# Designing a minibinder for a Lachnospiraceae XRE family regulator

The target is an XRE family transcriptional regulator from Lachnospiraceae, possibly a single domain of it: MVGKMPEFKDMLKYFRIKEGLSQSELAEKLGMSASRISMYEVGKREPDFESEEKIADFFNTDLNTLRGRDVETNSNKISDPDIRRIQRAREKMSEQEKSKMMKILEASFDDYFGDDFIDEDND

The starting minibinder has 71 residues: KKSLSSSLSSLSSEEKFMIFINVNNFANELILLYAAEAVGPDGDEEEDEEEIVELQDLSDKIMRRLLKALQ

Structure prediction before any mutation:
């Protein structure tokens, strides 16, 4: 079994395909050659830090996600752009602001935050 | 068709993502092996890269369809 953790090359391909971009289109938007994008995606070249930041910024994600370091929750985060926007905003918040945001959410959507019902009869 | 769609829908988002990653990694290994064999030891790095780019066009079409099926 070769269940490898995702790497930068995997995340780059995933984000590009999900956005519906060709390698040439992505390269044009990033100011890079299509060959360079292709080499990143097969793992023959690794980006420098500046290039990684450009890519993360283009896909509106962080470097940890782009490097595959949060894989167990990435598909939910990747498929829901509103959650990603909230996470990026939260990274800029103080601890007081984070707590205030959670209190507002809990008060507004109480049914969704306090309900841990497990339905064992619905196999 | 409906049976396949039902089976894919039962996969978690994490399982779907890992399928995409594993299939892509396998495709990349084949691309690198084929390009190296096609260019040979006398080929330079530019010739190797051109072959890889061409093979990735084909892989790209496959991965797009796979991602759609996994959604």
């Amino acid at each position: 079994m070769v269940g490898k953790m995702p790497e930068f090359k995997d995340m780059l391909k995933y984000f590009r395909i999900k956005e519906g971009l060709s390698q040439s289109e992505l390269a044009e938007k990033l100011g890079m050659s299509a060959s360079r994008i292709s080499m990143y995606e097969v793992g023959k070249r690794e980006p420098d830090f500046e290039s990684e930041e450009k890519i993360a910024d283009f896909f509106n994600t962080d470097l940890n996600t782009l490097r595959g370091r949060d894989v167990e929750t990435n598909s939910n985060k990747i498929s829901d752009p509103d959650i990603r926007r909230i996470q990026r905003a939260r990274e800029k918040m103080s601890e007081q602001e984070k707590s205030k945001m959670m209190k507002i959410l809990e008060a507004s959507f109480d049914d969704y935050f306090g309900d841990d019902f497990i339905d064992e009869d619905n196999d | 068709k409906k049976s396949l769609s039902s089976s894919l829908s039962s996969l978690s988002s994490e399982e779907k993502f890992m399928i995409f990653i594993n299939v892509n990694n396998f495709a990349n290994e084949l691309i690198l092996l084929y390009a190296a064999e096609a260019v040979g030891p006398d080929g330079d790095e530019e010739e190797d890269e051109e072959e890889i780019v061409e093979l990735q066009d084909l892989s790209d079409k496959i991965m797009r369809r796979l991602l759609k099926a996994l959604q």

The binder engages the target through helices 2 and 3. Helix 2 runs along the target's P6, D10, K13 and Y14 and reaches its V42 and K44. Helix 3 stretches from the target's S35, S38 and M39 to its R16, I17 and K18. Every structure and every binding outcome here is computed, and none is measured.

Each variant carries substitutions in the binder and is compared with the parent sequence, the best design up to that point.

## Polar and nonpolar contacts on both helices

The first variant combines I21R and Q56L, and is predicted to impair binding. R21 keeps the isoleucine's packing on target P6 and D10, adding a salt bridge to D10 and a hydrogen bond to the target's M5 backbone. L56 still rests on target S38 and V42 but cannot hydrogen-bond to S38 as glutamine does. Binder N25 also loses its bond to target D10. Either substitution could be responsible.

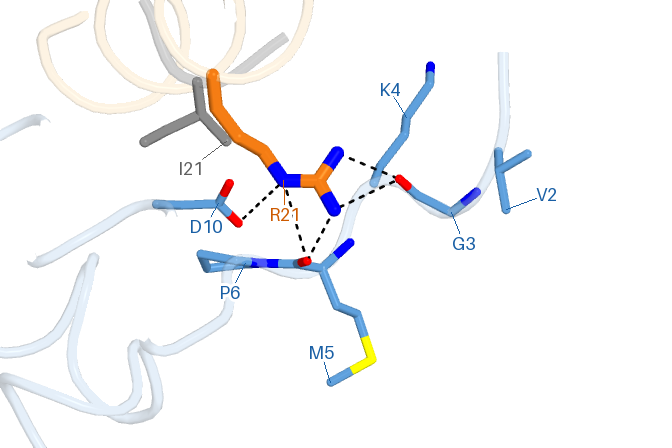
I21R beside target M5, P6 and D10, with the old side chain in gray, the new one in orange and target residues in blue. The close-ups each come from a single predicted structure, whose polar contacts are dashed; the text follows the consensus of the predictions, so the two can differ.

With E49R, computed binding goes down. The glutamate on helix 3 hydrogen-bonds to target S35, lies against M39 and pairs with R45, whereas arginine finds no lasting partner. The binder shifts, breaking its D48 salt bridge to target K44 and its I52 packing on target M39 and V42. A positive charge probably sits poorly near the target's K44 and R45.

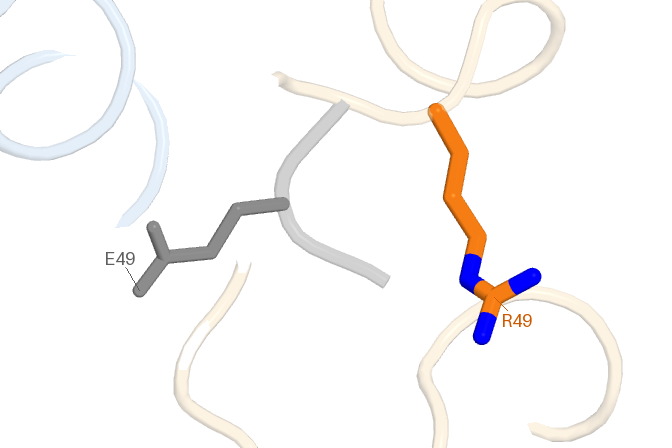
E49R, with the old binder overlaid on the new pose and no target residue near enough to draw.

Together, F20N, D48Y and S59E are expected to reduce affinity. The ring of binder F20 covers target K13, Y14 and I17, and the small, polar asparagine gives up that contact. Y48 leans on target K44 in place of a salt bridge, while E59 gains a salt bridge to target K13. Lost aromatic packing is a plausible cause, though this variant cannot isolate it.

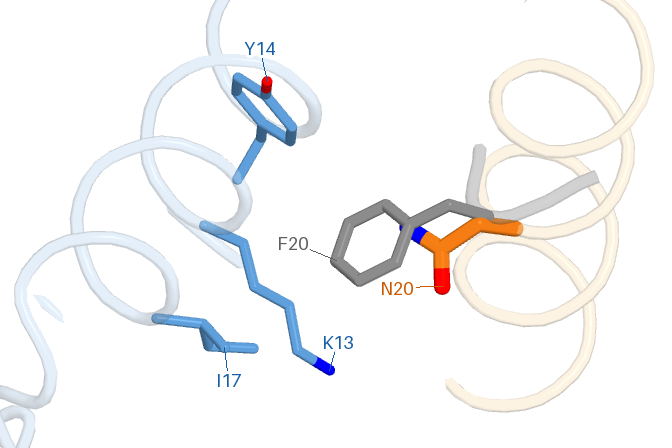
F20N with target K13, Y14 and I17.

## Around the target's S38, R16 and D10

V53M is predicted to improve binding. Valine on helix 3 only grazes target S35, S38 and M39, while the longer methionine settles against A34, S35 and S38. Binder Q56 also gains a hydrogen bond to target Q23. The extra reach seems to outweigh the loss of the binder's N25 bond to target D10 and its E49 bridge to target R45. M53 joins the parent sequence.

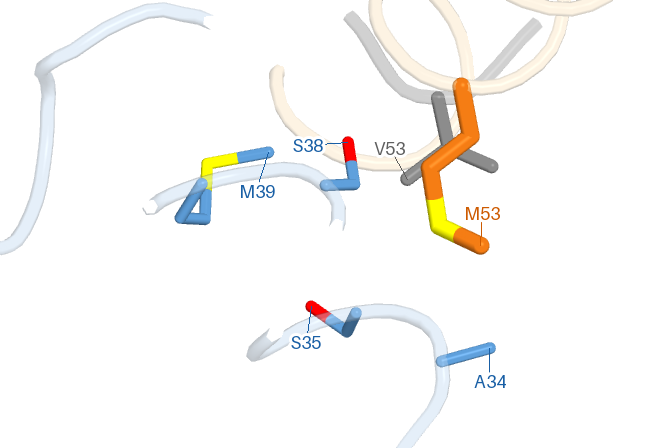
V53M with target A34, S35, S38 and M39.

Computed binding falls sharply with D60K. In the parent sequence, this helix 3 aspartate forms salt bridges with target K13 and R16 and touches I17. The lysine variant yields no reliable bound structure, so its contacts cannot be read, but repulsion from those basic residues is a likely explanation.

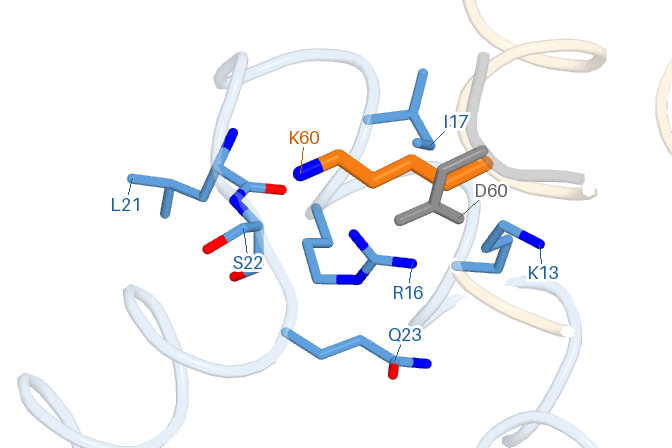
D60K overlaid on the earlier design's pose, with target K13, R16 and I17.

N25R is expected to enhance affinity. The asparagine on helix 2 hydrogen-bonds to target K9. Arginine instead lies against target D10, forms a salt bridge with it and donates a hydrogen bond to the M5 backbone. Its length and charge appear to suit this acidic spot, even though binder F17 slips off target V71. R25 is carried forward.

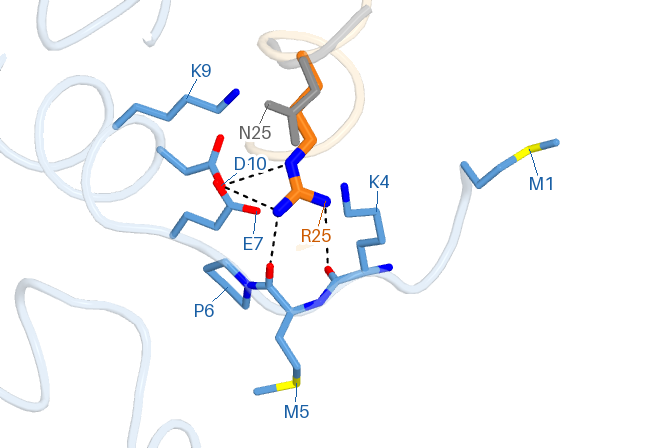
N25R with target M5, K9 and D10.

## The patch around target M39, V42 and K44

E49P is predicted to impair binding severely. Proline keeps neither the glutamate's hydrogen bond to target S35 nor its packing on M39. Binder D48 loses its bridge to target K44, and binder I52 leaves target V42 and K44. Because proline lacks a backbone NH, it may also distort helix 3.

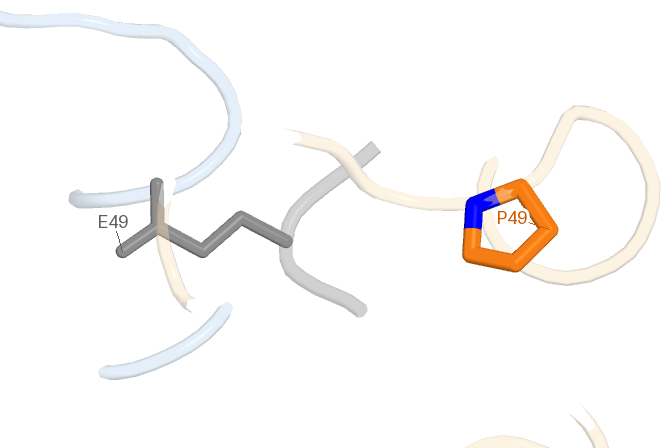
E49P, with the old binder overlaid on the new pose and no target residue within drawing range.

Computed binding also drops with L32W, on helix 2. Like leucine, tryptophan rests on target V42 and K44, and it adds a hydrogen bond to the V42 backbone. However, binder I52 loses contact with target K44. The large ring may crowd its neighbor, though the contacts do not settle the matter.

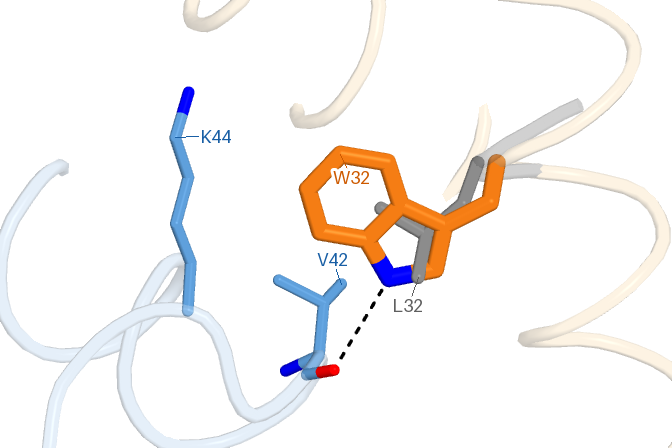
L32W with target V42 and K44.

## Near the target's P6 and V71

M18V is expected to reduce affinity. Methionine on helix 2 lies against target P6. With the shorter, branched valine, the binder shifts: V18 meets target R90, and binder I62 meets target L105. This suggests that the methionine helps hold the binder at its original site.

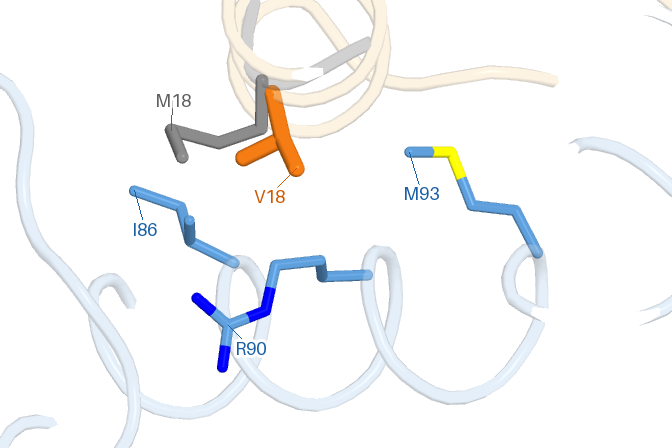
M18V, with the old binder overlaid on the new pose, beside target I86, R90 and M93.

Pairing F17M with R64F sends computed binding up. Binder M17 keeps the phenylalanine's packing on target M11 and Y14 but not on P6, which binder I21 now contacts. On helix 3, F64 rests on target I17 as the arginine does, without placing a positive charge beside target R16. Relief of that repulsion may help, but the substitutions are not tested separately. Both enter the parent sequence.

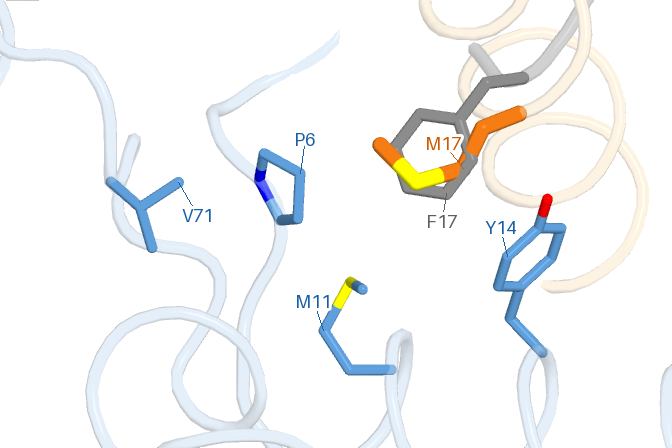
F17M with target P6, M11, Y14 and V71.

The combination of E14Y, D48E and E49D is predicted to improve binding. Binder E14 has no stable partner, whereas tyrosine lies against target V71 and E72 and makes a backbone hydrogen bond to S75. Neighboring binder S13 now touches target S75 too. On helix 3, the salt bridge to target K44 passes from position 48 to D49, which still contacts target M39, while E48 only brushes K44. The wider footprint may explain the gain, although no single substitution can claim it. All three are kept.

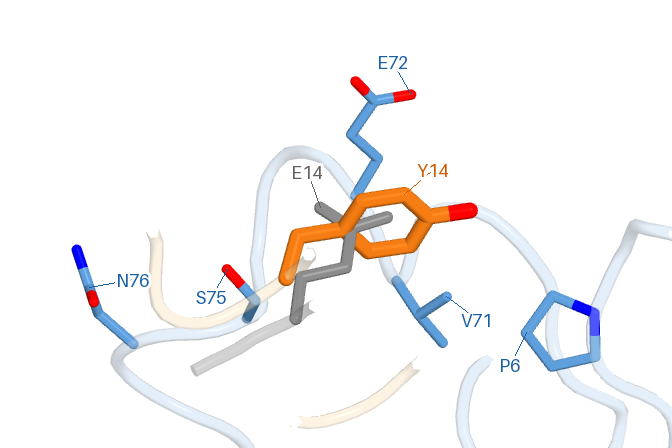
E14Y with target V71, E72, S75 and N76.

## The middle of each helix

S59A leaves computed binding essentially unchanged. The serine on helix 3 only skims target K13, and alanine makes no lasting contact, so there appears to be little to lose. The parent sequence keeps serine.

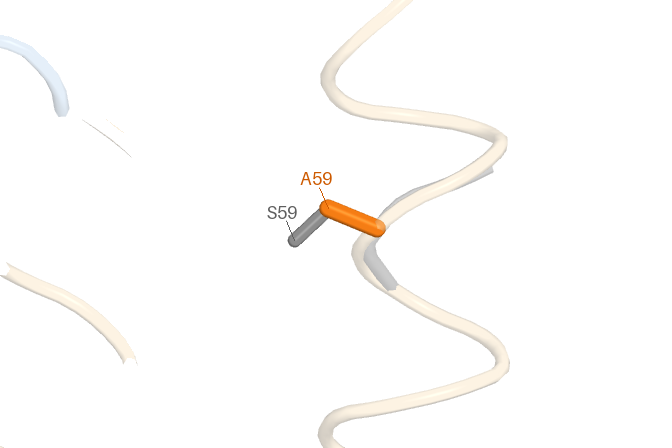
S59A, with the old binder overlaid on the new pose and no target residue close enough to show.

Q56H is expected to reduce affinity greatly. The glutamine hydrogen-bonds to target Q23 and to both the side chain and backbone of S38, while also resting on V42. Histidine holds none of these contacts. The binder's D49 and I52 also leave target M39, and the bridge to target K44 breaks. A rigid ring probably cannot reproduce the geometry of the flexible amide.

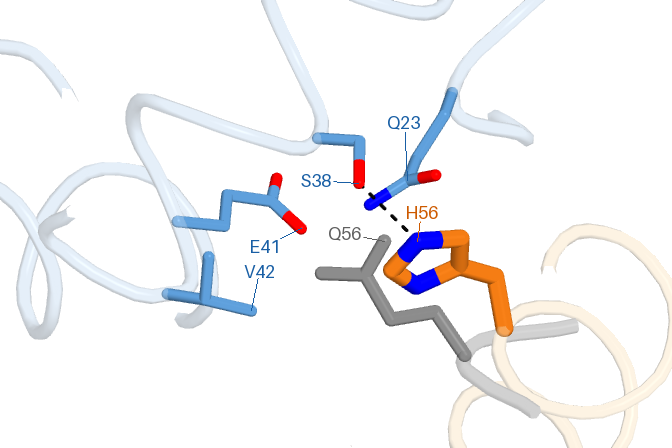
Q56H with target Q23, S38, E41 and V42.

With Y14K, I21Y and N28D, all on helix 2, computed binding goes down steeply. Lysine gives up the tyrosine's contacts with target V71, E72 and S75. Y21 stays on target P6 but trades D10 for M11 and Y14. D28 loses the asparagine's hydrogen bond to the target's E41 backbone, plausibly because a carboxylate cannot donate one. How much each contributes is unknown.

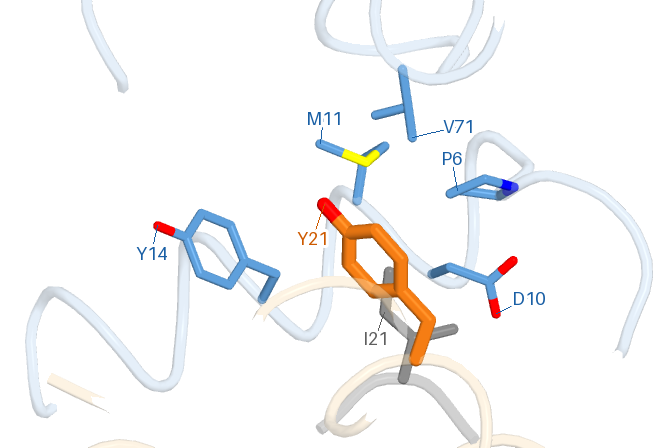
I21Y with target P6, D10, M11 and Y14.

Q56Y together with D60H is predicted to impair binding heavily. Tyrosine keeps none of the glutamine's contacts with target Q23, S38 and V42. H60 offers a hydrogen bond to target K13 in place of salt bridges to K13 and R16. On helix 2, the binder's Y14, N28 and L32 lose contacts too. The result agrees with the earlier substitutions at both positions, without separating their effects.

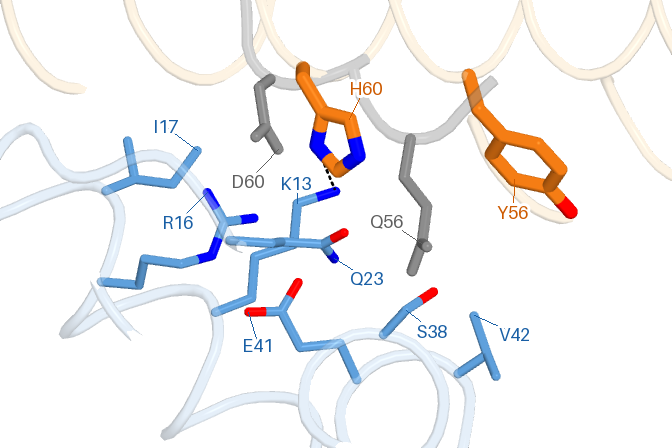
D60H and Q56Y with target K13, R16, Q23, S38 and V42.

## Helix 2 beside the target's N76 and D10

S13P has no clear effect on predicted affinity. Proline sits against target S75 and N76 as serine does, but without the hydrogen bond to N76, and binder F26 picks up target M1. Proline is often tolerated near the start of a helix, which may apply here. The parent sequence retains S13.

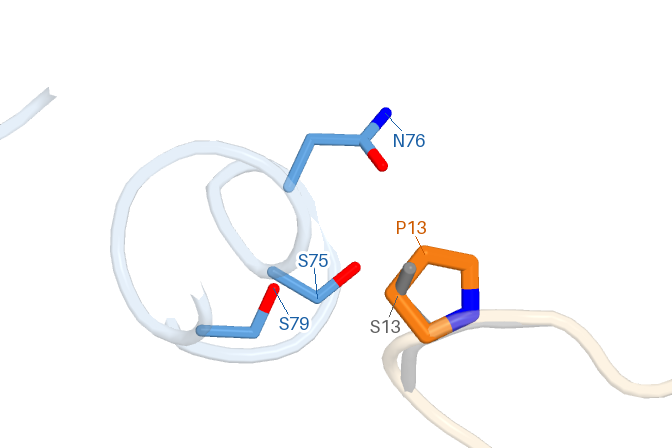
S13P with target S75, N76 and S79.

For R25I, computed binding goes down. Isoleucine touches target D10 but can form neither the salt bridge to it nor the hydrogen bond to the target's M5 backbone. Binder S13 also loses its packing on target S75. As with N25R, the comparison suggests that arginine's charge and hydrogen bonding matter here.

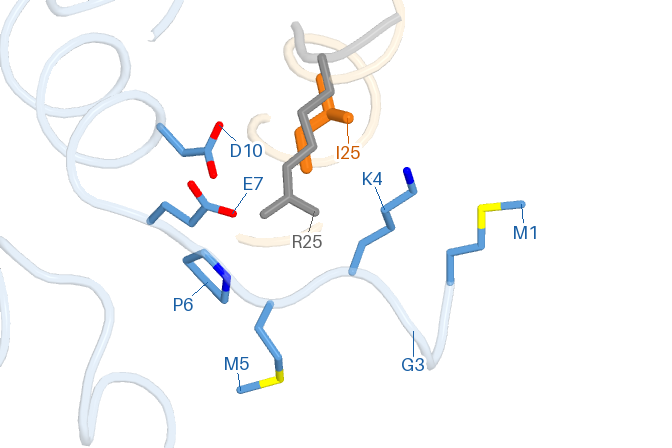
R25I with target M5, P6 and D10.

## What the target wants

The best design carries E14Y, F17M, N25R, D48E, E49D, V53M and R64F. It is predicted to bind far better than the starting sequence, with a confidently modelled interface.

Its sequence is: KKSLSSSLSSLSSYEKMMIFINVNRFANELILLYAAEAVGPDGDEEEEDEEIMELQDLSDKIMFRLLKALQ

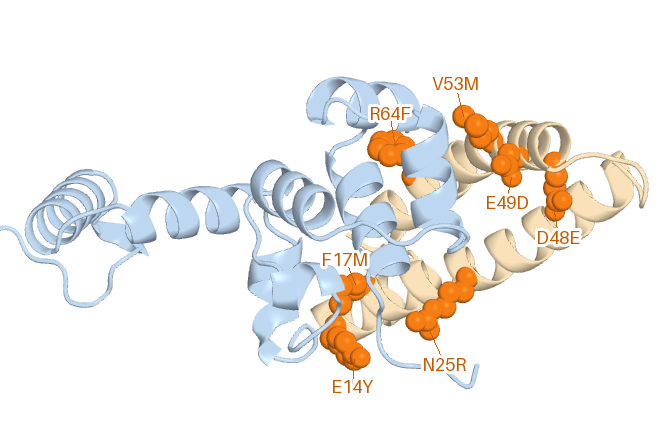
The final complex, with the target in pale blue, the binder in pale orange and side chains that differ from the start as orange spheres.

On binder helix 3, the predictions favor glutamine at 56 for target Q23 and S38, aspartate at 60 for target K13 and R16, and an acidic residue at 49 near target K44. Methionine at 53 reaches the surface around target A34, and the binder's I52, F64 and L67 supply nonpolar packing.

On helix 2, they favor arginine at 25 for target D10, methionine at 18 against target P6, and leucine over tryptophan at 32. The binder's Y14, M17, F20, I21 and N28 also line the interface, but their support, like that for F64, comes only from combined substitutions. Positions 13 and 59 tolerate proline and alanine, respectively.

The predictions argue against positive charge at binder positions 49 and 60, proline at 49, rings at 56, valine at 18 and isoleucine at 25. They also caution against accepting a new hydrogen bond or salt bridge at the cost of established contacts nearby.